Scientist: The target is a Uma2 family endonuclease from Cyanophyceae: MKYWFYWRSYINSNQQGGKVYTEVPCRTYKQGRRPDVAYLTPELVTEFGDVPTLPQSFPLIAEIVSPTDLAEELFLKAQEYLQSGCEEVWLVFPESQLVFVITDNQVCGFKAGDVVSFSKVLLGFSVAVDELLG

The starting antibody Fv, with heavy and light chains each numbered sequentially, is: VH: QITLKESGPTLVKPTQTLTLTCTVSGFYVTFQIINWIRQPPGKALEWLGVIGLRRPNEYNAAFMSRLTITKDNSKNQVVLTMNNMDPVDTATYYCARRSYALSYKRFYYWGQGTLVTVSS VL: DIQMTQSPSSLSASVGDRVTITCKASQDIDGGLAWYQQKPGKAPKLLIYDTSYRETGVPDRFSGSGYGTDFTFTISSLQPEDIATYFCQQTYSLPATFGQGTKLEIK

Every structure and every effect on binding discussed here is predicted by computation, not measured.

What does heavy p.Ser103Asp, in CDR-H3, do?

Colleague: It comes out behind in the prediction. Heavy Ser103 has no lasting contact with the target, and the variant cannot be placed reliably, so the contacts don't explain the loss.

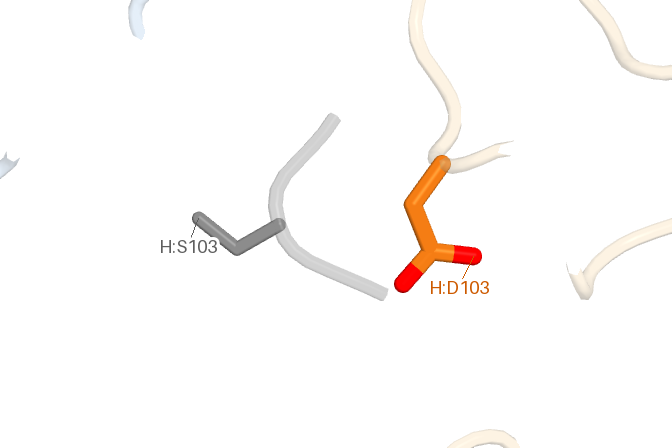
Heavy p.Ser103Asp overlaid on the parent's pose, with the old side chain gray and the new one orange; target residues, otherwise blue, are too distant to appear. Each close-up shows one of several predicted models, with close polar atoms joined by dashes; the text follows the consensus of the predictions, so the two can differ.

Scientist: And heavy p.Arg54Lys, in CDR-H2?

Colleague: The modelled interaction gets weaker. Heavy Arg54 lies against the target's helical Glu47 and Phe48, and its backbone hydrogen-bonds to Glu47. Lysine's placement is uncertain, but positive charge alone appears insufficient here.

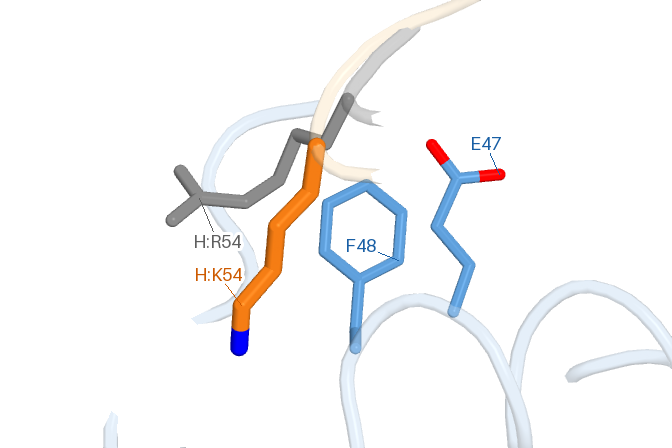
Heavy p.Arg54Lys beside target Glu47 and Phe48.

Scientist: What about heavy p.Tyr100Asp, in CDR-H3?

Colleague: That variant falls behind in the prediction, with no dependable pose. Heavy Tyr100 rests against target Leu44, and a short, charged aspartate is probably a poor partner for that hydrophobic side chain.

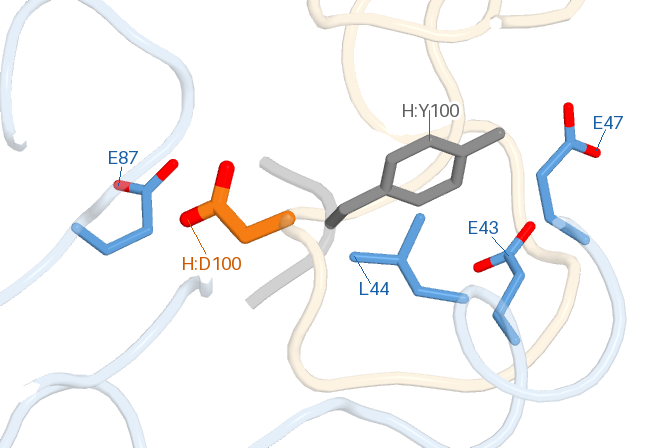
Heavy p.Tyr100Asp with target Glu43, Leu44, Glu47 and Glu87.

Scientist: Suppose heavy p.Phe27Met and p.Tyr28Lys, in CDR-H1, come with light p.Glu55Arg, in CDR-L2?

Colleague: Together they weaken the modelled interaction. Heavy Phe27 has no stable contact, but heavy Tyr28 packs against target Tyr29 and Gln83, and light Glu55 forms a salt bridge with target Lys120. Losing the tyrosine ring or reversing that charge could hurt, though the new geometry is unresolved and no mutation is isolated.

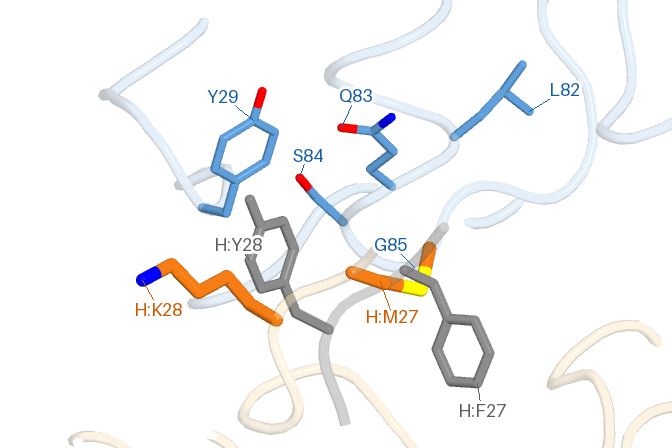
Heavy p.Tyr28Lys and p.Phe27Met near target Tyr29, Gln83 and Ser84.

Scientist: How does heavy p.Gln32Arg, in CDR-H1, fare?

Colleague: It comes out far ahead in the prediction and becomes the parent sequence, on which further variants are built. Glutamine only grazes target Gly85. Arginine packs against it, hydrogen-bonds to the backbone of target Leu82 and Cys86, and forms a salt bridge with target Glu87. Its long reach and positively charged hydrogen-bond donors seem well suited to this acidic loop. Elsewhere, heavy Arg55 gains a backbone hydrogen bond to target Glu47.

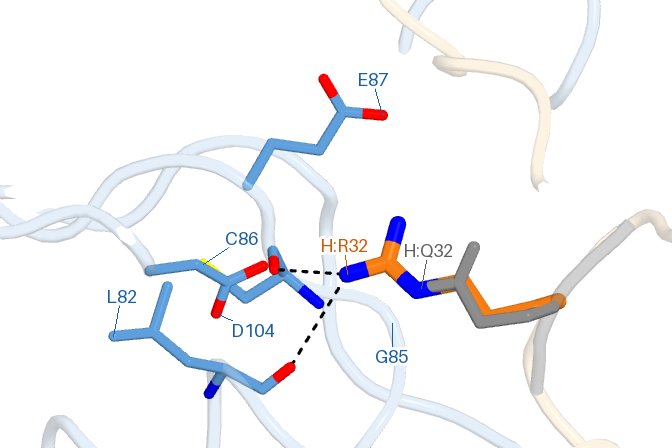
Heavy p.Gln32Arg with target Leu82, Gly85, Cys86 and Glu87.

Scientist: What happens with heavy p.Tyr100Phe plus light p.Glu55Leu?

Colleague: The modelled interaction gets much weaker. In this parent, heavy Tyr100 contacts target Leu44, Pro59, Gly85 and Glu87. Phenylalanine lacks its hydroxyl, while leucine cannot keep light Glu55's salt bridge to target Lys120. Either could matter, and there is no trustworthy pose to consult.

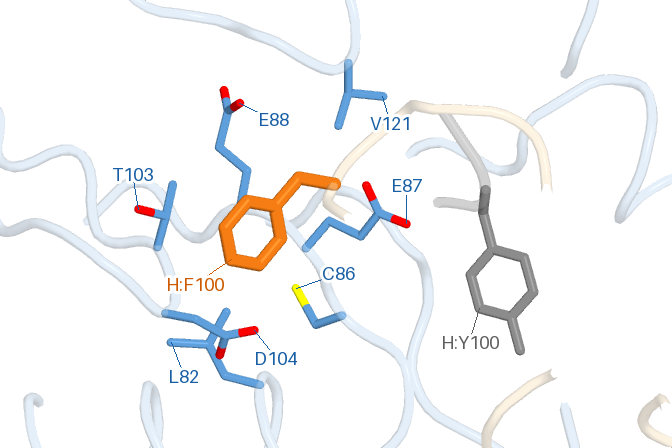
Heavy p.Tyr100Phe overlaid on the parent's pose, near target Cys86, Glu87 and Asp104.

Scientist: And heavy p.Tyr100Leu alone?

Colleague: The prediction puts it far ahead, making it the parent sequence. Leucine keeps the packing against target Gly85 and Glu87 and the backbone hydrogen bond to Glu87, but gives up target Leu44 and Pro59. Hydrogen bonds from heavy Arg32 to target Leu82 and from heavy Ser99 to target Glu87 also disappear. Those losses don't explain the gain. Perhaps a compact hydrophobic residue fits more easily than a ring, without bringing aspartate's charge to an acidic surface.

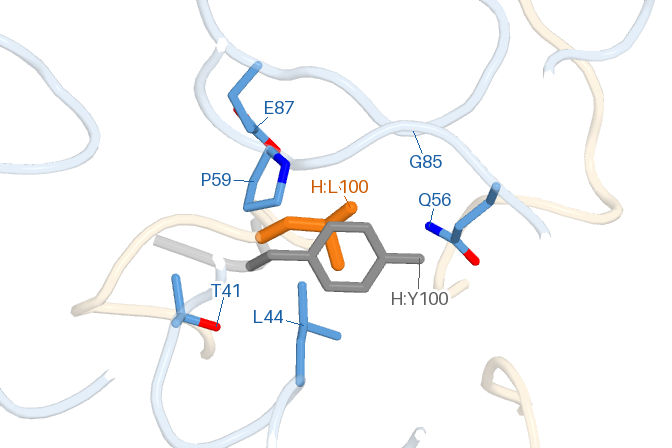
Heavy p.Tyr100Leu among target Leu44, Pro59, Gly85 and Glu87.

Scientist: What about heavy p.Arg54Leu and p.Arg55Lys in CDR-H2, with heavy p.Tyr108Asp in CDR-H3?

Colleague: The modelled interaction gets stronger, and all three enter the parent sequence. Heavy Leu54 preserves arginine's contacts with target Glu47 and Phe48, suggesting that packing matters more than charge there. Heavy Lys55 keeps its packing and backbone bond to target Glu47, but in this model lacks arginine's salt bridges to target Glu43 and Glu47. Heavy Asp108 loses tyrosine's hydrogen bond to target Asn105 and sits near the like charges of target Glu87 and Asp104. Although heavy Phe31 gains a backbone hydrogen bond to target Gln56, the contacts explain the result poorly, and no single mutation can be credited.

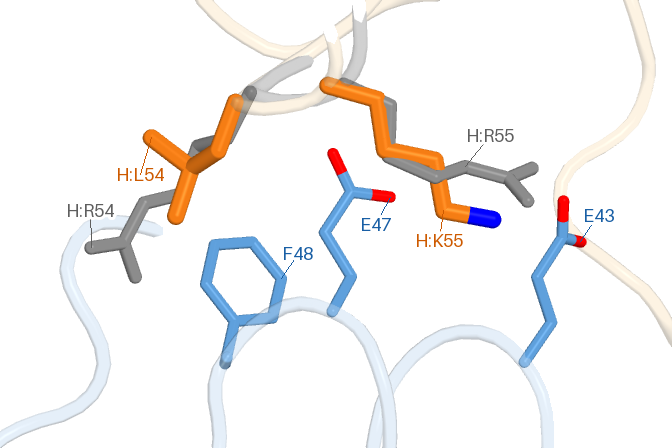
Heavy p.Arg54Leu and p.Arg55Lys beside target Glu43, Glu47 and Phe48.

Scientist: How about heavy p.Phe31Leu in CDR-H1, with heavy p.Arg98Gly and p.Ser103Trp in CDR-H3?

Colleague: This variant lands far behind in the prediction and has no reliable placement. Heavy Phe31 nestles against target Thr28, Tyr29, Gln56 and Ser84, while heavy Arg98 pairs with target Glu43. Removing the ring, removing the charge or adding tryptophan's bulk could each contribute.

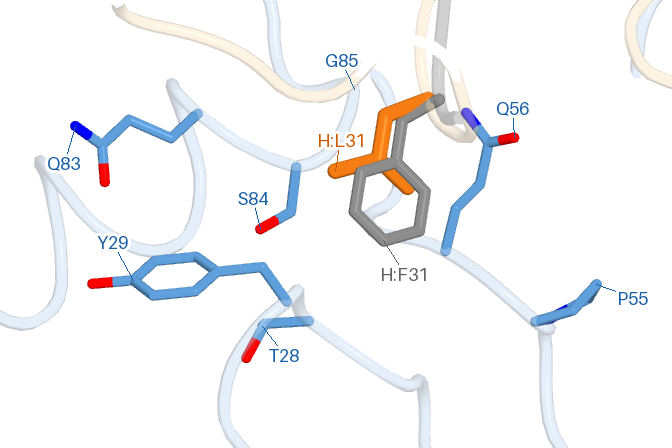
Heavy p.Phe31Leu overlaid on the parent's pose, with target Thr28, Tyr29, Gln56 and Ser84.

Scientist: And heavy p.Phe31His, with heavy p.Arg97Phe and p.Lys105His in CDR-H3?

Colleague: The modelled interaction weakens sharply. Histidine makes heavy position 31 more polar, and phenylalanine cannot replace heavy Arg97's salt bridge to target Asp104. Heavy Lys105 only brushes target Glu43. The new arrangement is uncertain, and the effects can't be separated.

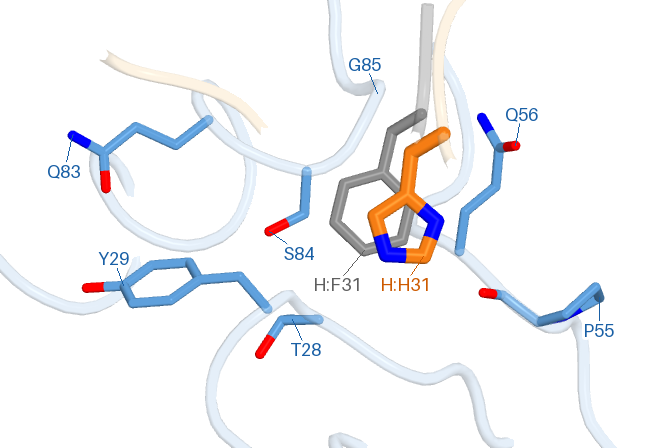
Heavy p.Phe31His overlaid on the parent's pose, near target Thr28, Tyr29, Gln56 and Ser84.

Scientist: What do heavy p.Lys55Arg and p.Lys105Tyr do together?

Colleague: They come out far behind in the prediction, without a credible pose. Heavy Lys55 lies against target Glu47, and earlier parents accommodate arginine there. That casts suspicion on the bulky, uncharged tyrosine replacing heavy Lys105 near target Glu43, although arginine may behave differently in this background.

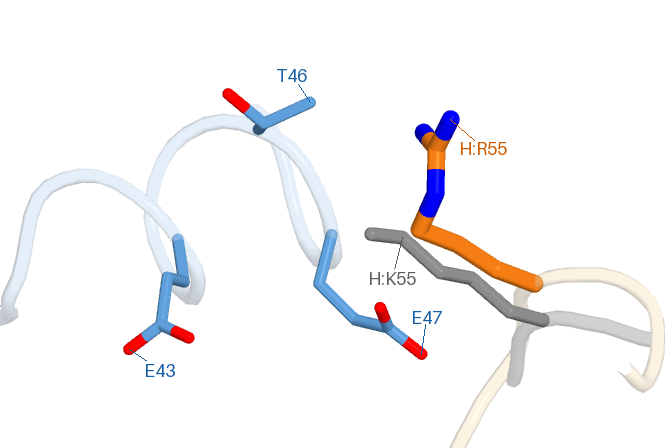
Heavy p.Lys55Arg with target Glu43, Thr46 and Glu47.

Scientist: What about heavy p.Leu102Ser in CDR-H3 and light p.Asp50Glu in CDR-L2?

Colleague: The pair strengthens the modelled interaction and joins the parent sequence. Heavy Leu102 skims target Gln16, Thr41 and Val121, while serine skims Thr41 and Glu43. Light position 50 rests against target Leu123 either way, and heavy Ala101 gains packing against target Glu87. A smaller neighbour might let that alanine settle, but either mutation could be responsible.

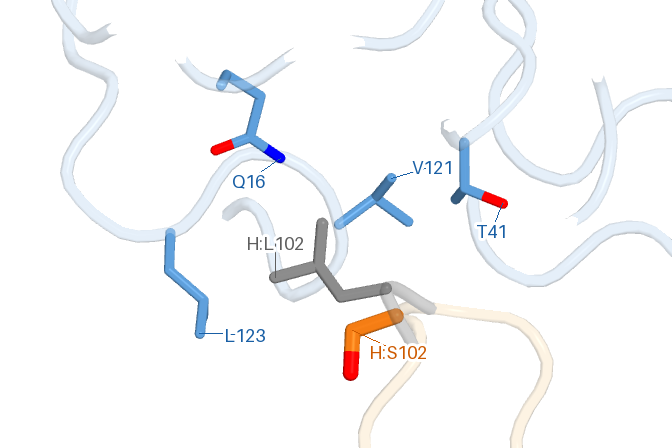
Heavy p.Leu102Ser near target Gln16, Thr41, Val121 and Leu123.

Scientist: How does light p.Tyr53Val, in CDR-L2, fare?

Colleague: It comes out about level in the prediction, so the parent sequence stays. Both side chains lie against target Leu123, suggesting that this hydrophobic contact doesn't require a ring.

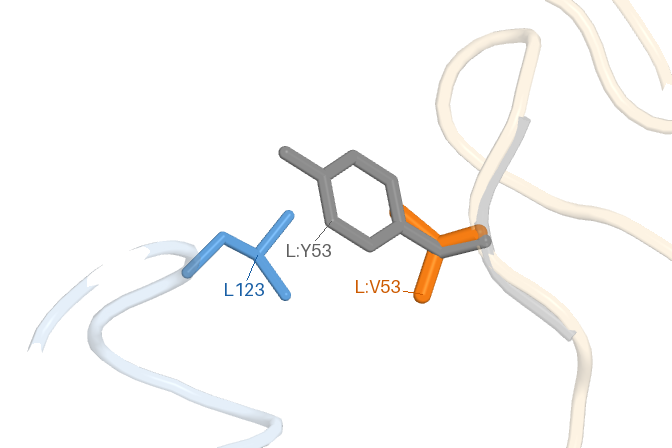
Light p.Tyr53Val beside target Leu123.

Scientist: And heavy p.Ser102Thr?

Colleague: The modelled interaction is essentially unchanged, and serine stays. Threonine keeps the glancing contacts with target Thr41 and Glu43 and adds others with Lys120, Val121 and Leu123. Heavy Ala101 gains packing against target Lys120, and heavy Ser103 hydrogen-bonds to the backbone of target Glu43, but these additions bring no evident predicted benefit.

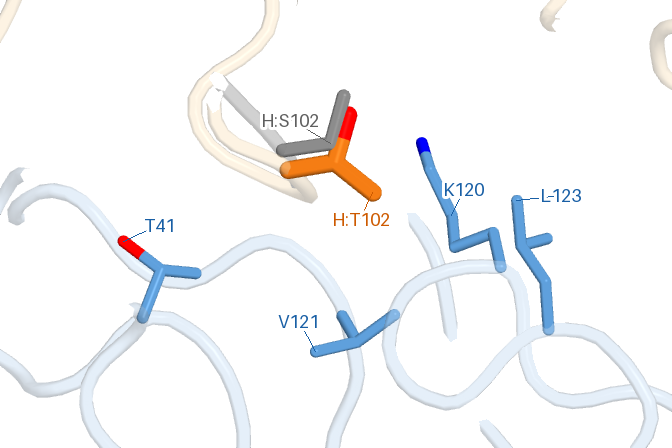
Heavy p.Ser102Thr with target Thr41, Lys120, Val121 and Leu123.

Scientist: Suppose heavy p.Leu54Arg and p.Glu58Lys, in CDR-H2, accompany light p.Gly31Asn, in CDR-L1?

Colleague: The prediction is roughly a tie, and none is carried forward. Heavy Arg54 keeps leucine's contacts and adds a hydrogen bond to the backbone of target Phe48. The other positions make no consistent contact before or after. This fits the idea that leucine and arginine both pack adequately against that helix.

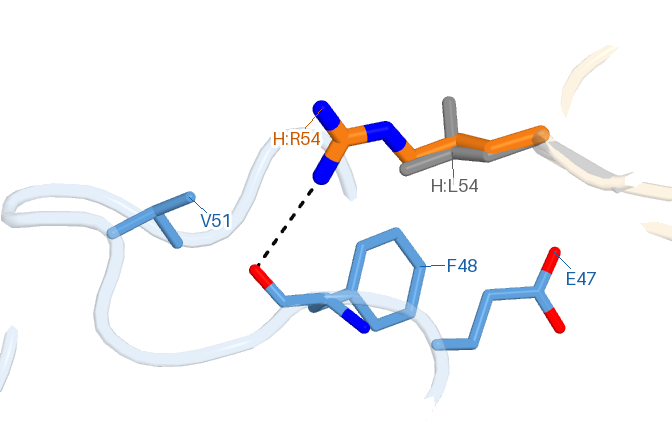
Heavy p.Leu54Arg near target Glu47, Phe48 and Val51.

Scientist: What happens with heavy p.Phe31Trp and p.Arg32Asn?

Colleague: The modelled interaction gets far weaker. Tryptophan keeps phenylalanine's packing partners, with a hydrogen bond to the backbone of target Pro55 replacing the bond to Gln56. Asparagine hardly reaches target Gly85 and loses arginine's links to Cys86 and Glu87. Heavy Tyr28 also loses its backbone bond with target Gln83, and a new salt bridge from heavy Arg97 to target Glu87 doesn't compensate. Given the earlier glutamine comparison, losing heavy Arg32 is the likelier cause, though tryptophan may contribute.

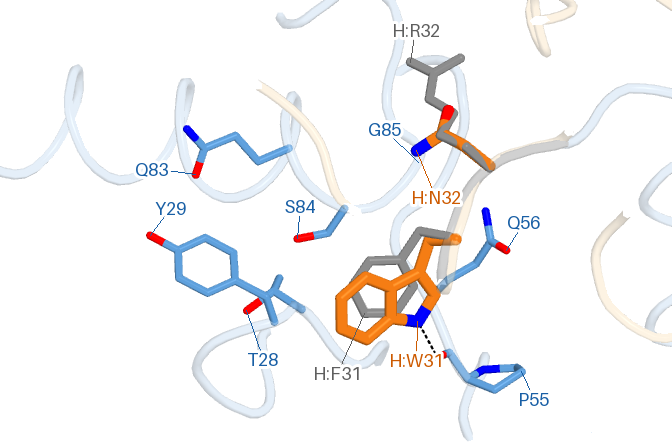
Heavy p.Phe31Trp and p.Arg32Asn with target Tyr29, Pro55, Gln56 and Gly85.

Scientist: And heavy p.Ala101Gly, in CDR-H3?

Colleague: It comes out behind in the prediction. Alanine packs against target Glu87 and Val121, whereas glycine only grazes that area. Heavy Arg32 also loses its bond to target Cys86, and heavy Lys55 loses the salt bridge it makes to target Glu43 in this parent. Alanine's methyl group probably both fills space and steadies the loop.

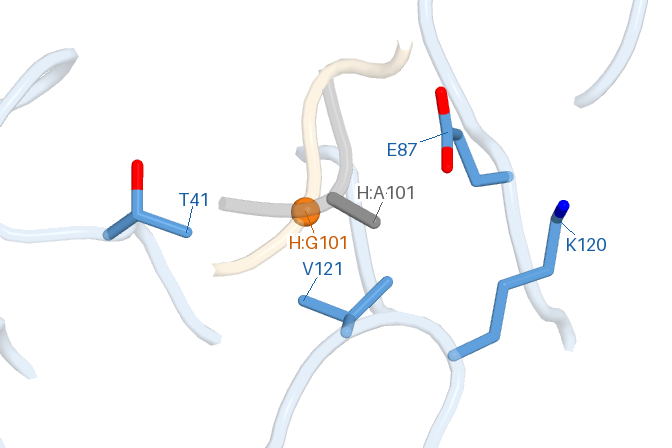
Heavy p.Ala101Gly among target Thr41, Glu87, Lys120 and Val121.

Scientist: Which sequence leads overall?

Colleague: The one carrying heavy p.Gln32Arg, p.Arg54Leu, p.Arg55Lys, p.Tyr100Leu, p.Leu102Ser and p.Tyr108Asp, with light p.Asp50Glu. It comes out far ahead of the start in the prediction, with a confidently modelled interface: VH: QITLKESGPTLVKPTQTLTLTCTVSGFYVTFRIINWIRQPPGKALEWLGVIGLLKPNEYNAAFMSRLTITKDNSKNQVVLTMNNMDPVDTATYYCARRSLASSYKRFDYWGQGTLVTVSS VL: DIQMTQSPSSLSASVGDRVTITCKASQDIDGGLAWYQQKPGKAPKLLIYETSYRETGVPDRFSGSGYGTDFTFTISSLQPEDIATYFCQQTYSLPATFGQGTKLEIK

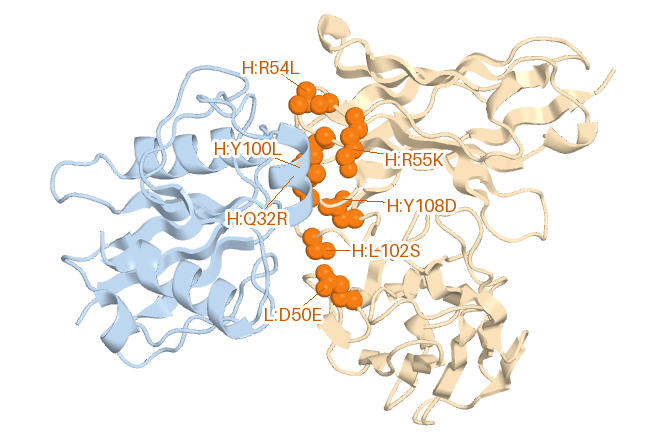
The whole final complex, with the target pale blue, the binder pale orange and side chains that differ from the start as orange spheres.

Scientist: So what does this target want from a binder?

Colleague: The predictions favor well-placed positive charge and compact packing around the target loop from Gly85 to Glu87. The clearest evidence, from single mutations, supports heavy Arg32 for reaching that loop's backbone and carboxylate, heavy Leu100 for a nonpolar fit, and heavy Ala101 over glycine.

Less directly, they favor aromatic heavy Tyr28 and Phe31 against target Tyr29, and leucine or arginine at heavy position 54 against target Glu47 and Phe48. They also support keeping the charge pairs: heavy Arg97 with target Asp104, heavy Arg98 with target Glu43, and light Glu55 with target Lys120. Light position 53 accepts tyrosine or valine, and heavy position 102 serine or threonine.

They argue against aspartate at heavy positions 100 and 103, lysine at heavy position 54, and a neutral amide in place of heavy Arg32.